Interviewer: The starting design is a nanobody against UPF0303 protein N865_04600 from Actinomycetota.

Target: MSGRDVLDELVAQEERLVFDRFDEDTAWELGVALREAARSAGLPIAISIRRNRQRLFHAALPGSSADNEGWLARKSAVVDRYGQSSLRVGEQFRVDGKSFEADSRLDPAVFAAHGGAFPILLRGTGCIGTVAVSGLPQREDHRLVVETLEAFLAARA

Starting binder: QVQLVESGGGLVQAGGSLRLSCAASGRLADSLTIGWFRQAPGKEREIVGAIKWKDGSTYYADSVRGRVTISRDYAQNTVYLQMNSLKPEDTAVYYCAAILSFFKPPKITAKSALYWGQGTQVTVSS

This is the structural model for those sequences.
């Protein structure tokens, strides 16, 4: 799968994984779905859901650490800045023959374009927040979030 | 909301066959695997097998391998469990469950399920 094919899929995810409404109860239910999925498989992740930079959900599973908190913050910052998933932002740089760290002009202590954070997209509005996990290889962090969102949104339709 | 409803349970004699259905009330997400589980009296729910919704690939637990087949009708949002050569120890309530395809079959347990059907009783007489 070429880098452009990967980007096309990442764009398509953001076109389809869109909420009609998103409130504090939604954040709780989504966070619980992520936590239960990860717990059943013994995944050592931390989870953060934020809306307009307000924390609405956080959980840490066994095997995660304070280092994961830093990754959650830096990946979420990329989503807040670009309105796109942190994997998509990083992949765009790589397809262009660049690196986010060298070429974005953003402080790597604050931003990491590493998979695992996805925009909370509200139909008619756009990105209002982030859902993020940290603790797996970046593409697996991303996949866990996306697959959970797909199932979550389908079940609530 | 999408709901799963099992049907096709009943009483059958040992050596017989039975086909269970798991119908979804709406479109199932392509990111799902549908698992069949069973729970005998006094036991925990155990996996029988699973099918990836998108591509139809299947997994079967060793205890039933060779005697069951799982299939799906993508257009009708329905999954089937065909059981053959039934034994009295197959007596249980059978459930279908929606599971993220992220989880690989060897690690799928009852805790992997996002949501469940109500169950259908299968009784195999001697």
């Amino acid at each position: 799968m070429s880098g452009r094919d990967v980007l096309d899929e990442l764009v398509a995810q953001e076109e389809r994984l869109v909420f009609d409404r998103f409130d504090e109860d939604t954040a709780w239910e989504l966070g619980v779905a992520l936590r239960e999925a990860a717990r059943s498989a013994g995944l050592p992740i931390a989870i953060s859901i934020r809306r307009n930079r307000q924390r609405l959900f956080h959980a840490a599973l066994p095997g995660s650490s304070a280092d994961n908190e830093g990754w959650l913050a830096r990946k979420s910052a990329v989503v807040d800045r670009y309105g796109q998933s942190s994997l998509r932002v990083g992949e765009q740089f790589r397809v262009d023959g660049k690196s986010f760290e060298a070429d974005s002009r953003l402080d790597p202590a604050v931003f990491a374009a590493h998979g695992g954070a996805f925009p909370i997209l509200l139909r008619g509005t756009g990105c209002i927040g982030t859902v993020a996990v940290s603790g797996l290889p970046q593409r697996e962090d991303h996949r866990l979030v996306v697959e959970t969102l797909e199932a979550f949104l389908a079940a609530r339709a | 909301q999408v709901q799963l409803v099992e049907s096709g349970g009943g009483l059958v004699q040992a050596g017989g066959s039975l086909r269970l259905s798991c119908a979804a009330s709406g479109r199932l997400a392509d990111s799902l695997t549908i698992g069949w589980f069973r729970q005998a009296p006094g036991k925990e729910r155990e996996i029988v097998g699973a099918i990836k919704w998108k591509d139809g690939s299947t997994y079967y637990a060793d205890s039933v391998r060779g005697r069951v087949t799982i299939s799906r009708d993508y257009a009708q949002n329905t999954v089937y469990l065909q059981m053959n050569s039934l034994k009295p120890e197959d007596t249980a309530v059978y459930y279908c469950a929606a599971i993220l395809s992220f989880f690989k079959p060897p690690k799928i347990t009852a805790k992997s399920a996002l949501y469940w059907g109500q169950g259908t009783q299968v009784t195999v007489s001697s």

How does it sit?

Designer: It lies across a mostly helical surface. In the binder's CDR3 loop, Phe102 nestles among target Leu43, Leu136, Glu140, Arg143 and Leu144, while Phe103 covers target Ala37 and Ala41. From CDR1, Ser31 hydrogen-bonds to target Glu150 and the backbone of Glu147. These structures and every change in binding come from a computational model, with nothing measured. Residues are numbered sequentially along each chain, not by an antibody scheme.

Interviewer: What do the binder mutations S31T and L32E do?

Designer: They are predicted to weaken binding greatly. Ser31 has those hydrogen bonds and Leu32 grazes target Ala151, but the mutant cannot be placed reliably. Threonine's extra methyl may crowd the helix, or the new glutamate may repel the target's nearby acids.

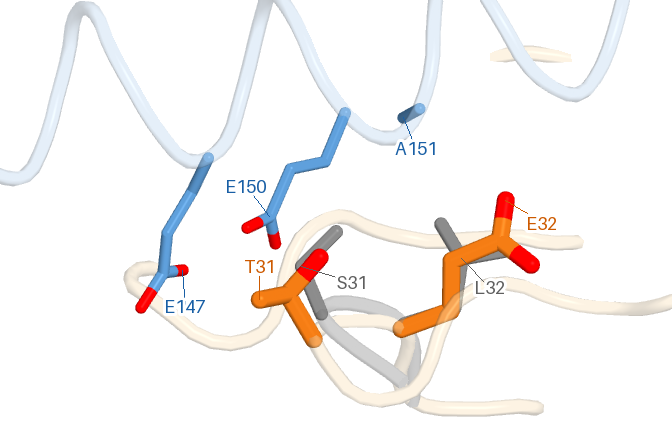
S31T and L32E on the earlier pose near target Glu147, Glu150 and Ala151, with old side chains gray, new ones orange and target residues blue. The close-ups each come from a single predicted structure, whose polar contacts are dashed; some don't hold up in repeat predictions, and the text doesn't count them.

Interviewer: And L32F with A110P?

Designer: Predicted binding is weaker, so the starting design stays. Leu32 only skims target Ala151, and Ala110 has no lasting contact. With the new pose uncertain, the contacts don't explain the loss.

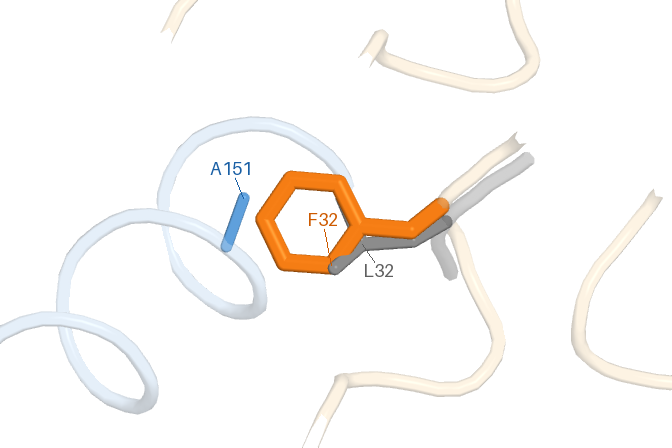
L32F beside target Ala151.

Interviewer: What about S112N and L114M in CDR3?

Designer: This pair is predicted to strengthen binding, giving the best design so far. Where Ser112 brushes target Ser40, Asn112 hydrogen-bonds to it and to the backbone of target Ala41, also resting against that alanine. The longer amide plausibly reaches partners that serine cannot. Met114, like leucine, hardly meets target Ala151. Elsewhere, binder Ala29 settles against target Glu150, while binder Ser101 loses a backbone hydrogen bond to target Arg143 and Phe103 leaves target Ala37.

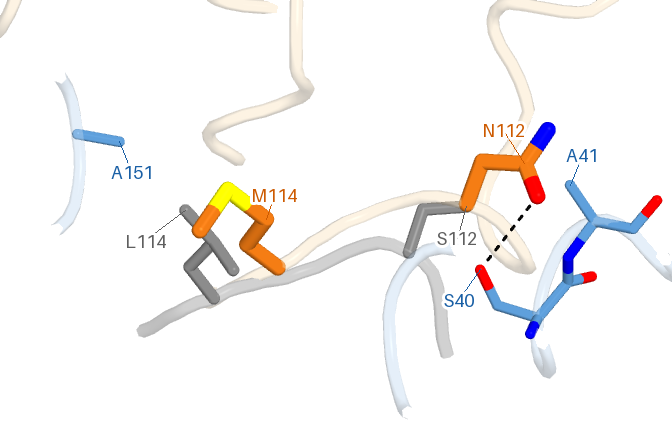
S112N and L114M with target Ser40, Ala41 and Ala151.

Interviewer: With those carried forward, how do A29K and K111S fare?

Designer: The calculation strongly disfavors them. Binder Ala29 fits against target Glu150 and Ala151, and binder Lys111 against target Ser40; afterward, no dependable pose emerges. Lysine at 29 may be too long despite the attractive charge nearby, and serine at 111 may be too short.

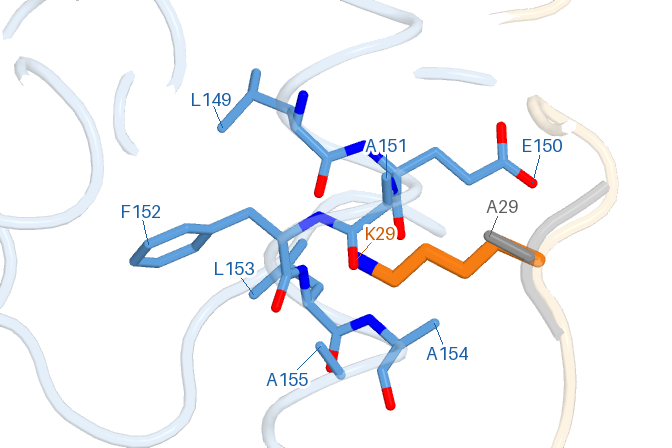
A29K on the earlier pose, along target Leu149 to Ala155.

Interviewer: Suppose arginine goes in twice, as F102R and K111R?

Designer: Predicted binding is far weaker, with no clear placement. Phe102's ring lies against target Leu43, Leu144, Glu140 and Arg143, and a charged group probably suits that partly greasy site poorly. K111R keeps its charge but changes shape beside target Ser40, so it may contribute too.

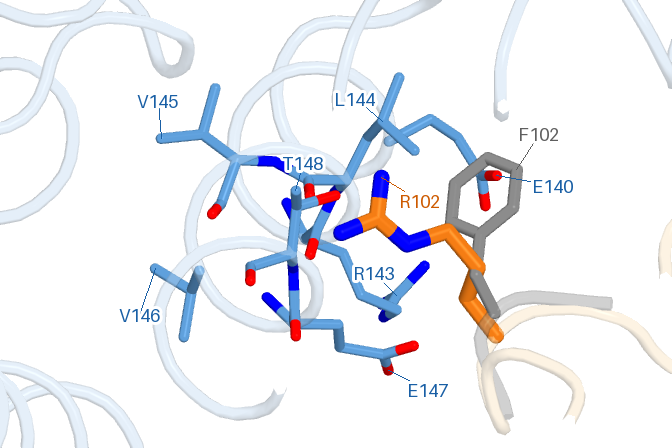
F102R on the earlier pose, near target Glu140, Arg143, Leu144 and Glu147.

Interviewer: How about L28I and D30N in CDR1?

Designer: They are favored by the calculation, and both join the best design so far. Asp30 puts a negative charge near target Glu150, whereas neutral Asn30 touches it lightly. An amide of similar size would remove that repulsion, which is a reasonable explanation. Neither Leu28 nor Ile28 holds a steady contact, though an indirect effect remains possible.

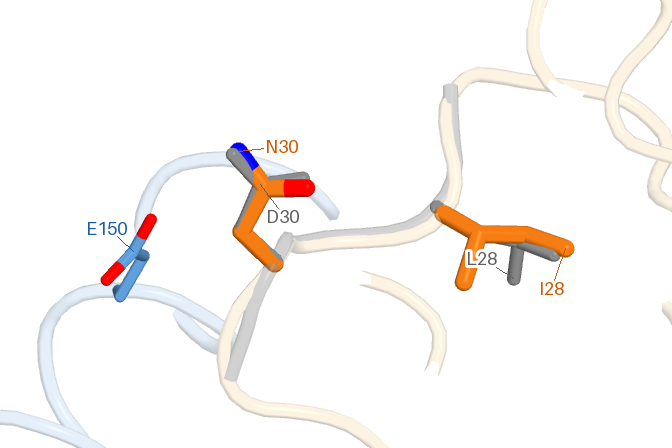
D30N and L28I with target Glu150.

Interviewer: What happens with A110P and K111E?

Designer: Predicted binding becomes much weaker, and the pose is unresolved. Of the original residues, only Lys111 steadily meets the target, at Ser40. A110P also appears in the earlier, milder loss, which casts suspicion on the charge reversal, but the two designs differ in other ways.

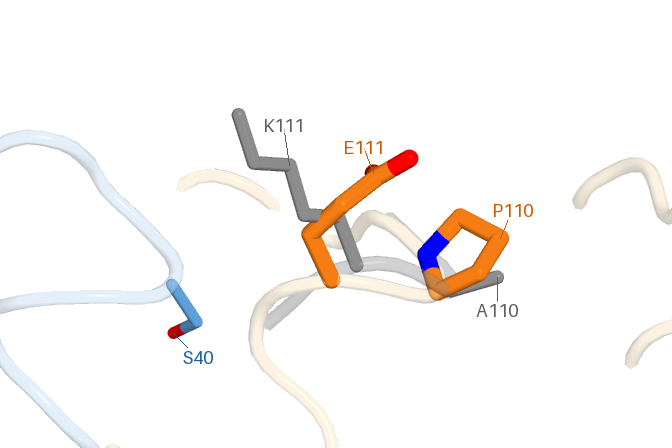
K111E and A110P on the earlier pose, near target Ser40.

Interviewer: And S31G together with Y115M?

Designer: That design is heavily disfavored by the calculation and has no trustworthy pose. In the best design so far, Ser31 hydrogen-bonds to the backbone of target Glu147 and Ala151, and glycine has no hydroxyl to offer. Tyr115 only grazes target Ala151 and Ala155, although its ring might support the binder's own loop.

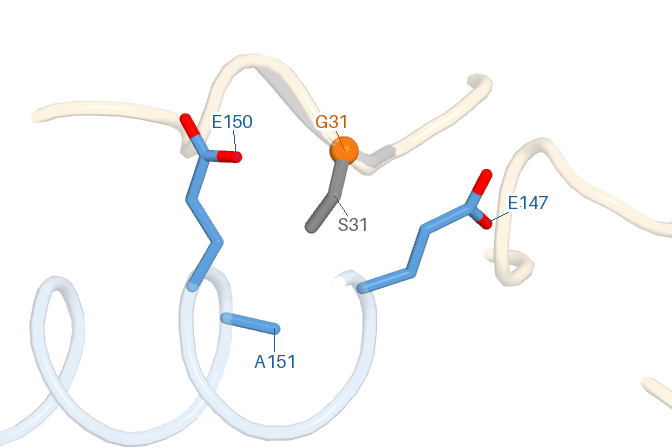
S31G on the earlier pose, facing target Glu147, Glu150 and Ala151.

Interviewer: Where do R27Y and S101T lead?

Designer: To far weaker predicted binding. Arg27 skims target Ala154, and Ser101 hydrogen-bonds through its backbone to target Glu147. Threonine has the same backbone atoms, but its branch could disturb their position. That is a guess, since the mutant's placement is uncertain.

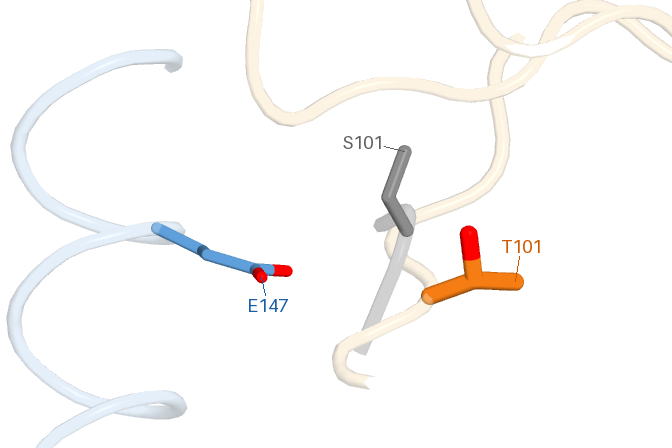
S101T on the earlier pose, beside target Glu147.

Interviewer: What about P105L with the reversion M114L?

Designer: Predicted binding is essentially unchanged, so Pro105 and Met114 stay. Neither residue at 105 engages the target steadily. Met114 by now rests on target Ala151, which leucine touches more lightly, and binder Asn112 gains a hydrogen bond to the backbone of target Ser40. This tolerance hints that S112N matters more than L114M in their shared gain.

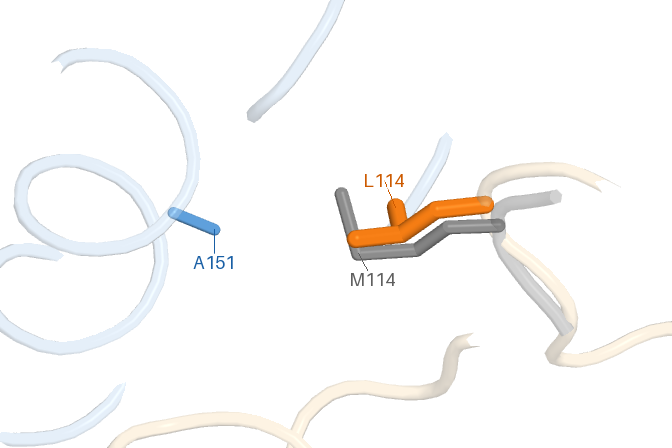
M114L next to target Ala151.

Interviewer: How does the design with A29T and N112Y come out?

Designer: It is strongly disfavored by the calculation, which finds no reliable arrangement. Threonine adds bulk where Ala29 meets target Glu150 and Ala151. Tyrosine probably cannot reproduce Asn112's hydrogen bonds to target Ser40 and Ala41, because its hydroxyl sits much farther out. Either could be responsible.

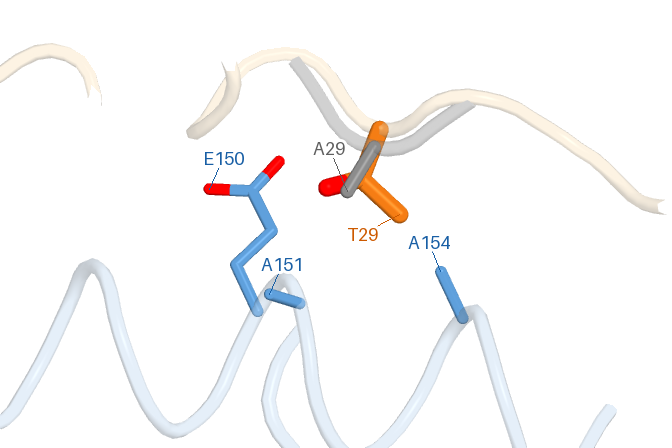
A29T on the earlier pose, near target Glu150, Ala151 and Ala154.

Interviewer: And the neighboring mutations L100F and S101G?

Designer: They are predicted to weaken binding sharply. Both original residues meet target Glu147, Leu100 by packing and Ser101 through its backbone. The new contacts are unclear, but a bulkier ring or a more flexible backbone could unsettle the stretch that presents binder Phe102.

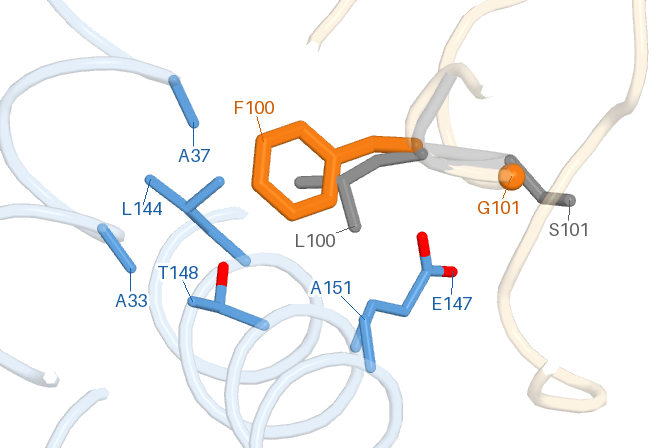
L100F and S101G on the earlier pose, with target residues including Leu144, Glu147 and Thr148.

Interviewer: What do S31Y and N112T give?

Designer: Much weaker predicted binding, without a settled pose. Tyrosine may not fit where Ser31 bonds to the target backbone at Glu147 and Ala151. Threonine, shorter than asparagine, may fail to reach target Ser40 and Ala41.

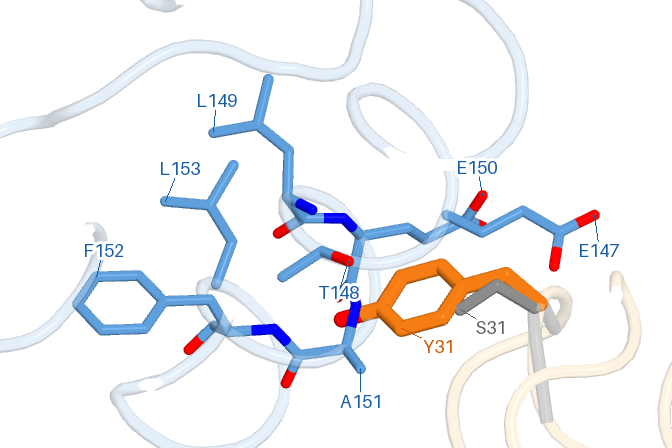
S31Y on the earlier pose, along target Glu147 to Leu153.

Interviewer: And if S31Y is paired with S101R?

Designer: The calculation strongly disfavors that too, leaving the binder's position in doubt. Both serines hydrogen-bond to target Glu147, and both replacements are much larger. Crowding is plausible, although the glycine designs suggest that smallness alone may not suffice.

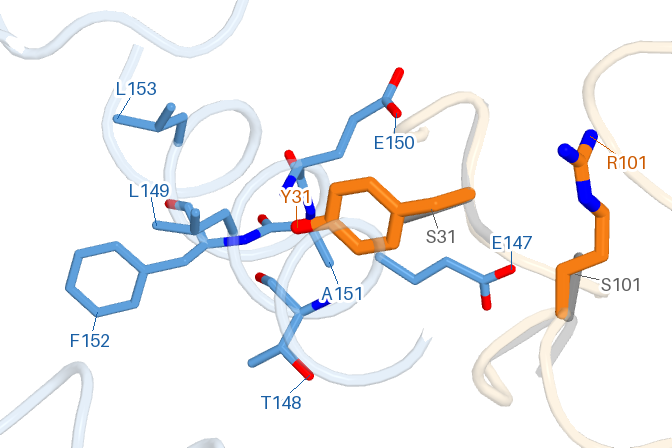
S31Y and S101R on the earlier pose, along target Glu147 to Leu153.

Interviewer: What about N30G and N112S?

Designer: Predicted binding is far weaker, and no convincing pose appears. Serine removes the amide that bonds to target Ser40 and Ala41. Yet the starting design has a defined pose with Ser112, so glycine may also hurt by loosening CDR1, even though Asn30 only brushes target Glu150.

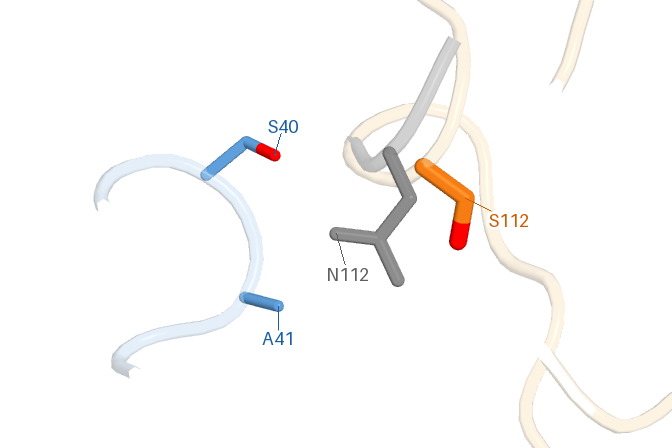
N112S on the earlier pose, beside target Ser40 and Ala41.

Interviewer: How do A29Y and K111T compare?

Designer: They are predicted to weaken binding severely, and the mutant's contacts cannot be assigned. Tyrosine may overfill Ala29's place against target Glu150 and Ala151, while threonine may lose Lys111's contact with target Ser40. Every replacement at either position accompanies a large loss, though never as a lone mutation.

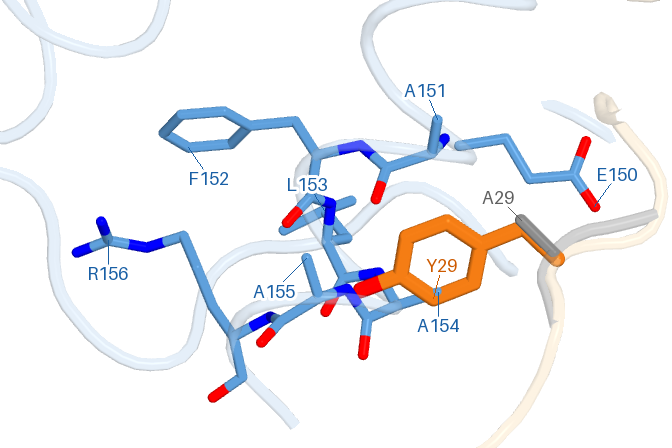
A29Y on the earlier pose, along target Glu150 to Arg156.

Interviewer: What happens with K104E and P106S?

Designer: Predicted binding is much stronger, making this the best design so far. Lys104 holds a positive charge close to target Arg143, and glutamate presumably relieves that repulsion. Glu104 makes no steady contact, however, so there is no salt bridge to credit. Position 106 has none before or after, though losing proline could let the loop adjust. Binder Ser101 gains a backbone hydrogen bond to target Arg143, and binder Asn112 bonds to the backbone of target Ser40. The two mutations' shares cannot be separated.

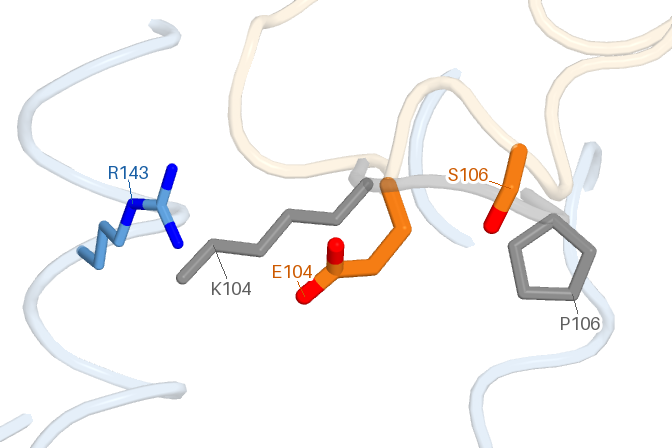
K104E and P106S with target Arg143.

Interviewer: From there, what do F103E and N112T do?

Designer: They are strongly disfavored by the calculation, with no secure pose. Phe103 covers target Ala37 and Ala41, whose methyl groups offer a charged glutamate little compensation for leaving water. Threonine may also forfeit Asn112's hydrogen bonds to target Ser40.

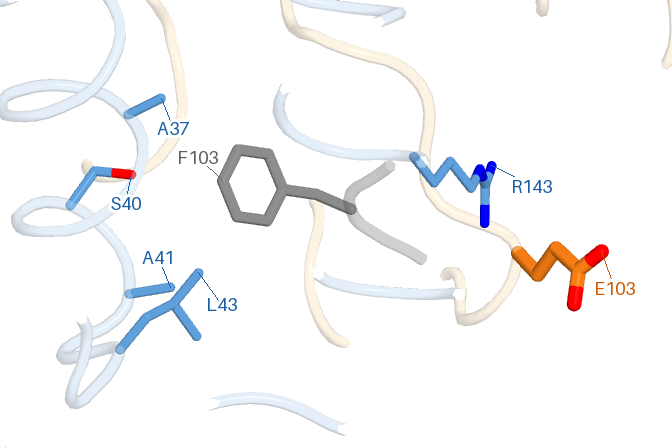
F103E on the earlier pose, near target Ala37, Ser40, Ala41 and Leu43.

Interviewer: Which design is best overall?

Designer: The one carrying L28I, D30N, K104E, P106S, S112N and L114M. Its predicted binding is far stronger than the starting design's, and its interface is modelled with confidence.

Its sequence: QVQLVESGGGLVQAGGSLRLSCAASGRIANSLTIGWFRQAPGKEREIVGAIKWKDGSTYYADSVRGRVTISRDYAQNTVYLQMNSLKPEDTAVYYCAAILSFFEPSKITAKNAMYWGQGTQVTVSS

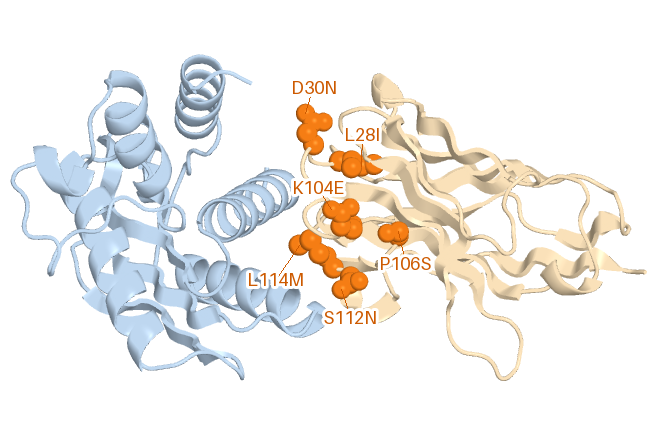
The whole final complex, with the target pale blue, the binder pale orange and side chains that differ from the start as orange spheres.

Interviewer: So what does this target want from a binder?

Designer: The predictions favor a nonpolar center edged with hydrogen bonds. Aromatic binder Phe102 sits against target Leu43 and Leu144, and Phe103 over target Ala37 and Ala41. Beside them, binder Leu100 rests on target Glu147, and the backbone of binder Ser101 bonds to target Arg143 and Glu147. Along the target helix from Glu147 to Ala151, the binder does best with a small Ala29 and a compact hydroxyl at Ser31. Near target Ser40, the favored binder residues are Lys111 and the amide-bearing Asn112.

The predictions argue against bulk at binder positions 29, 31 and 101, glycine at 30, 31 or 101, and charges in place of the two phenylalanines. They also favor avoiding like charges near target Glu150 and Arg143, even at binder positions that make little contact. Because the mutations all come in pairs, each preference for a single position remains an inference.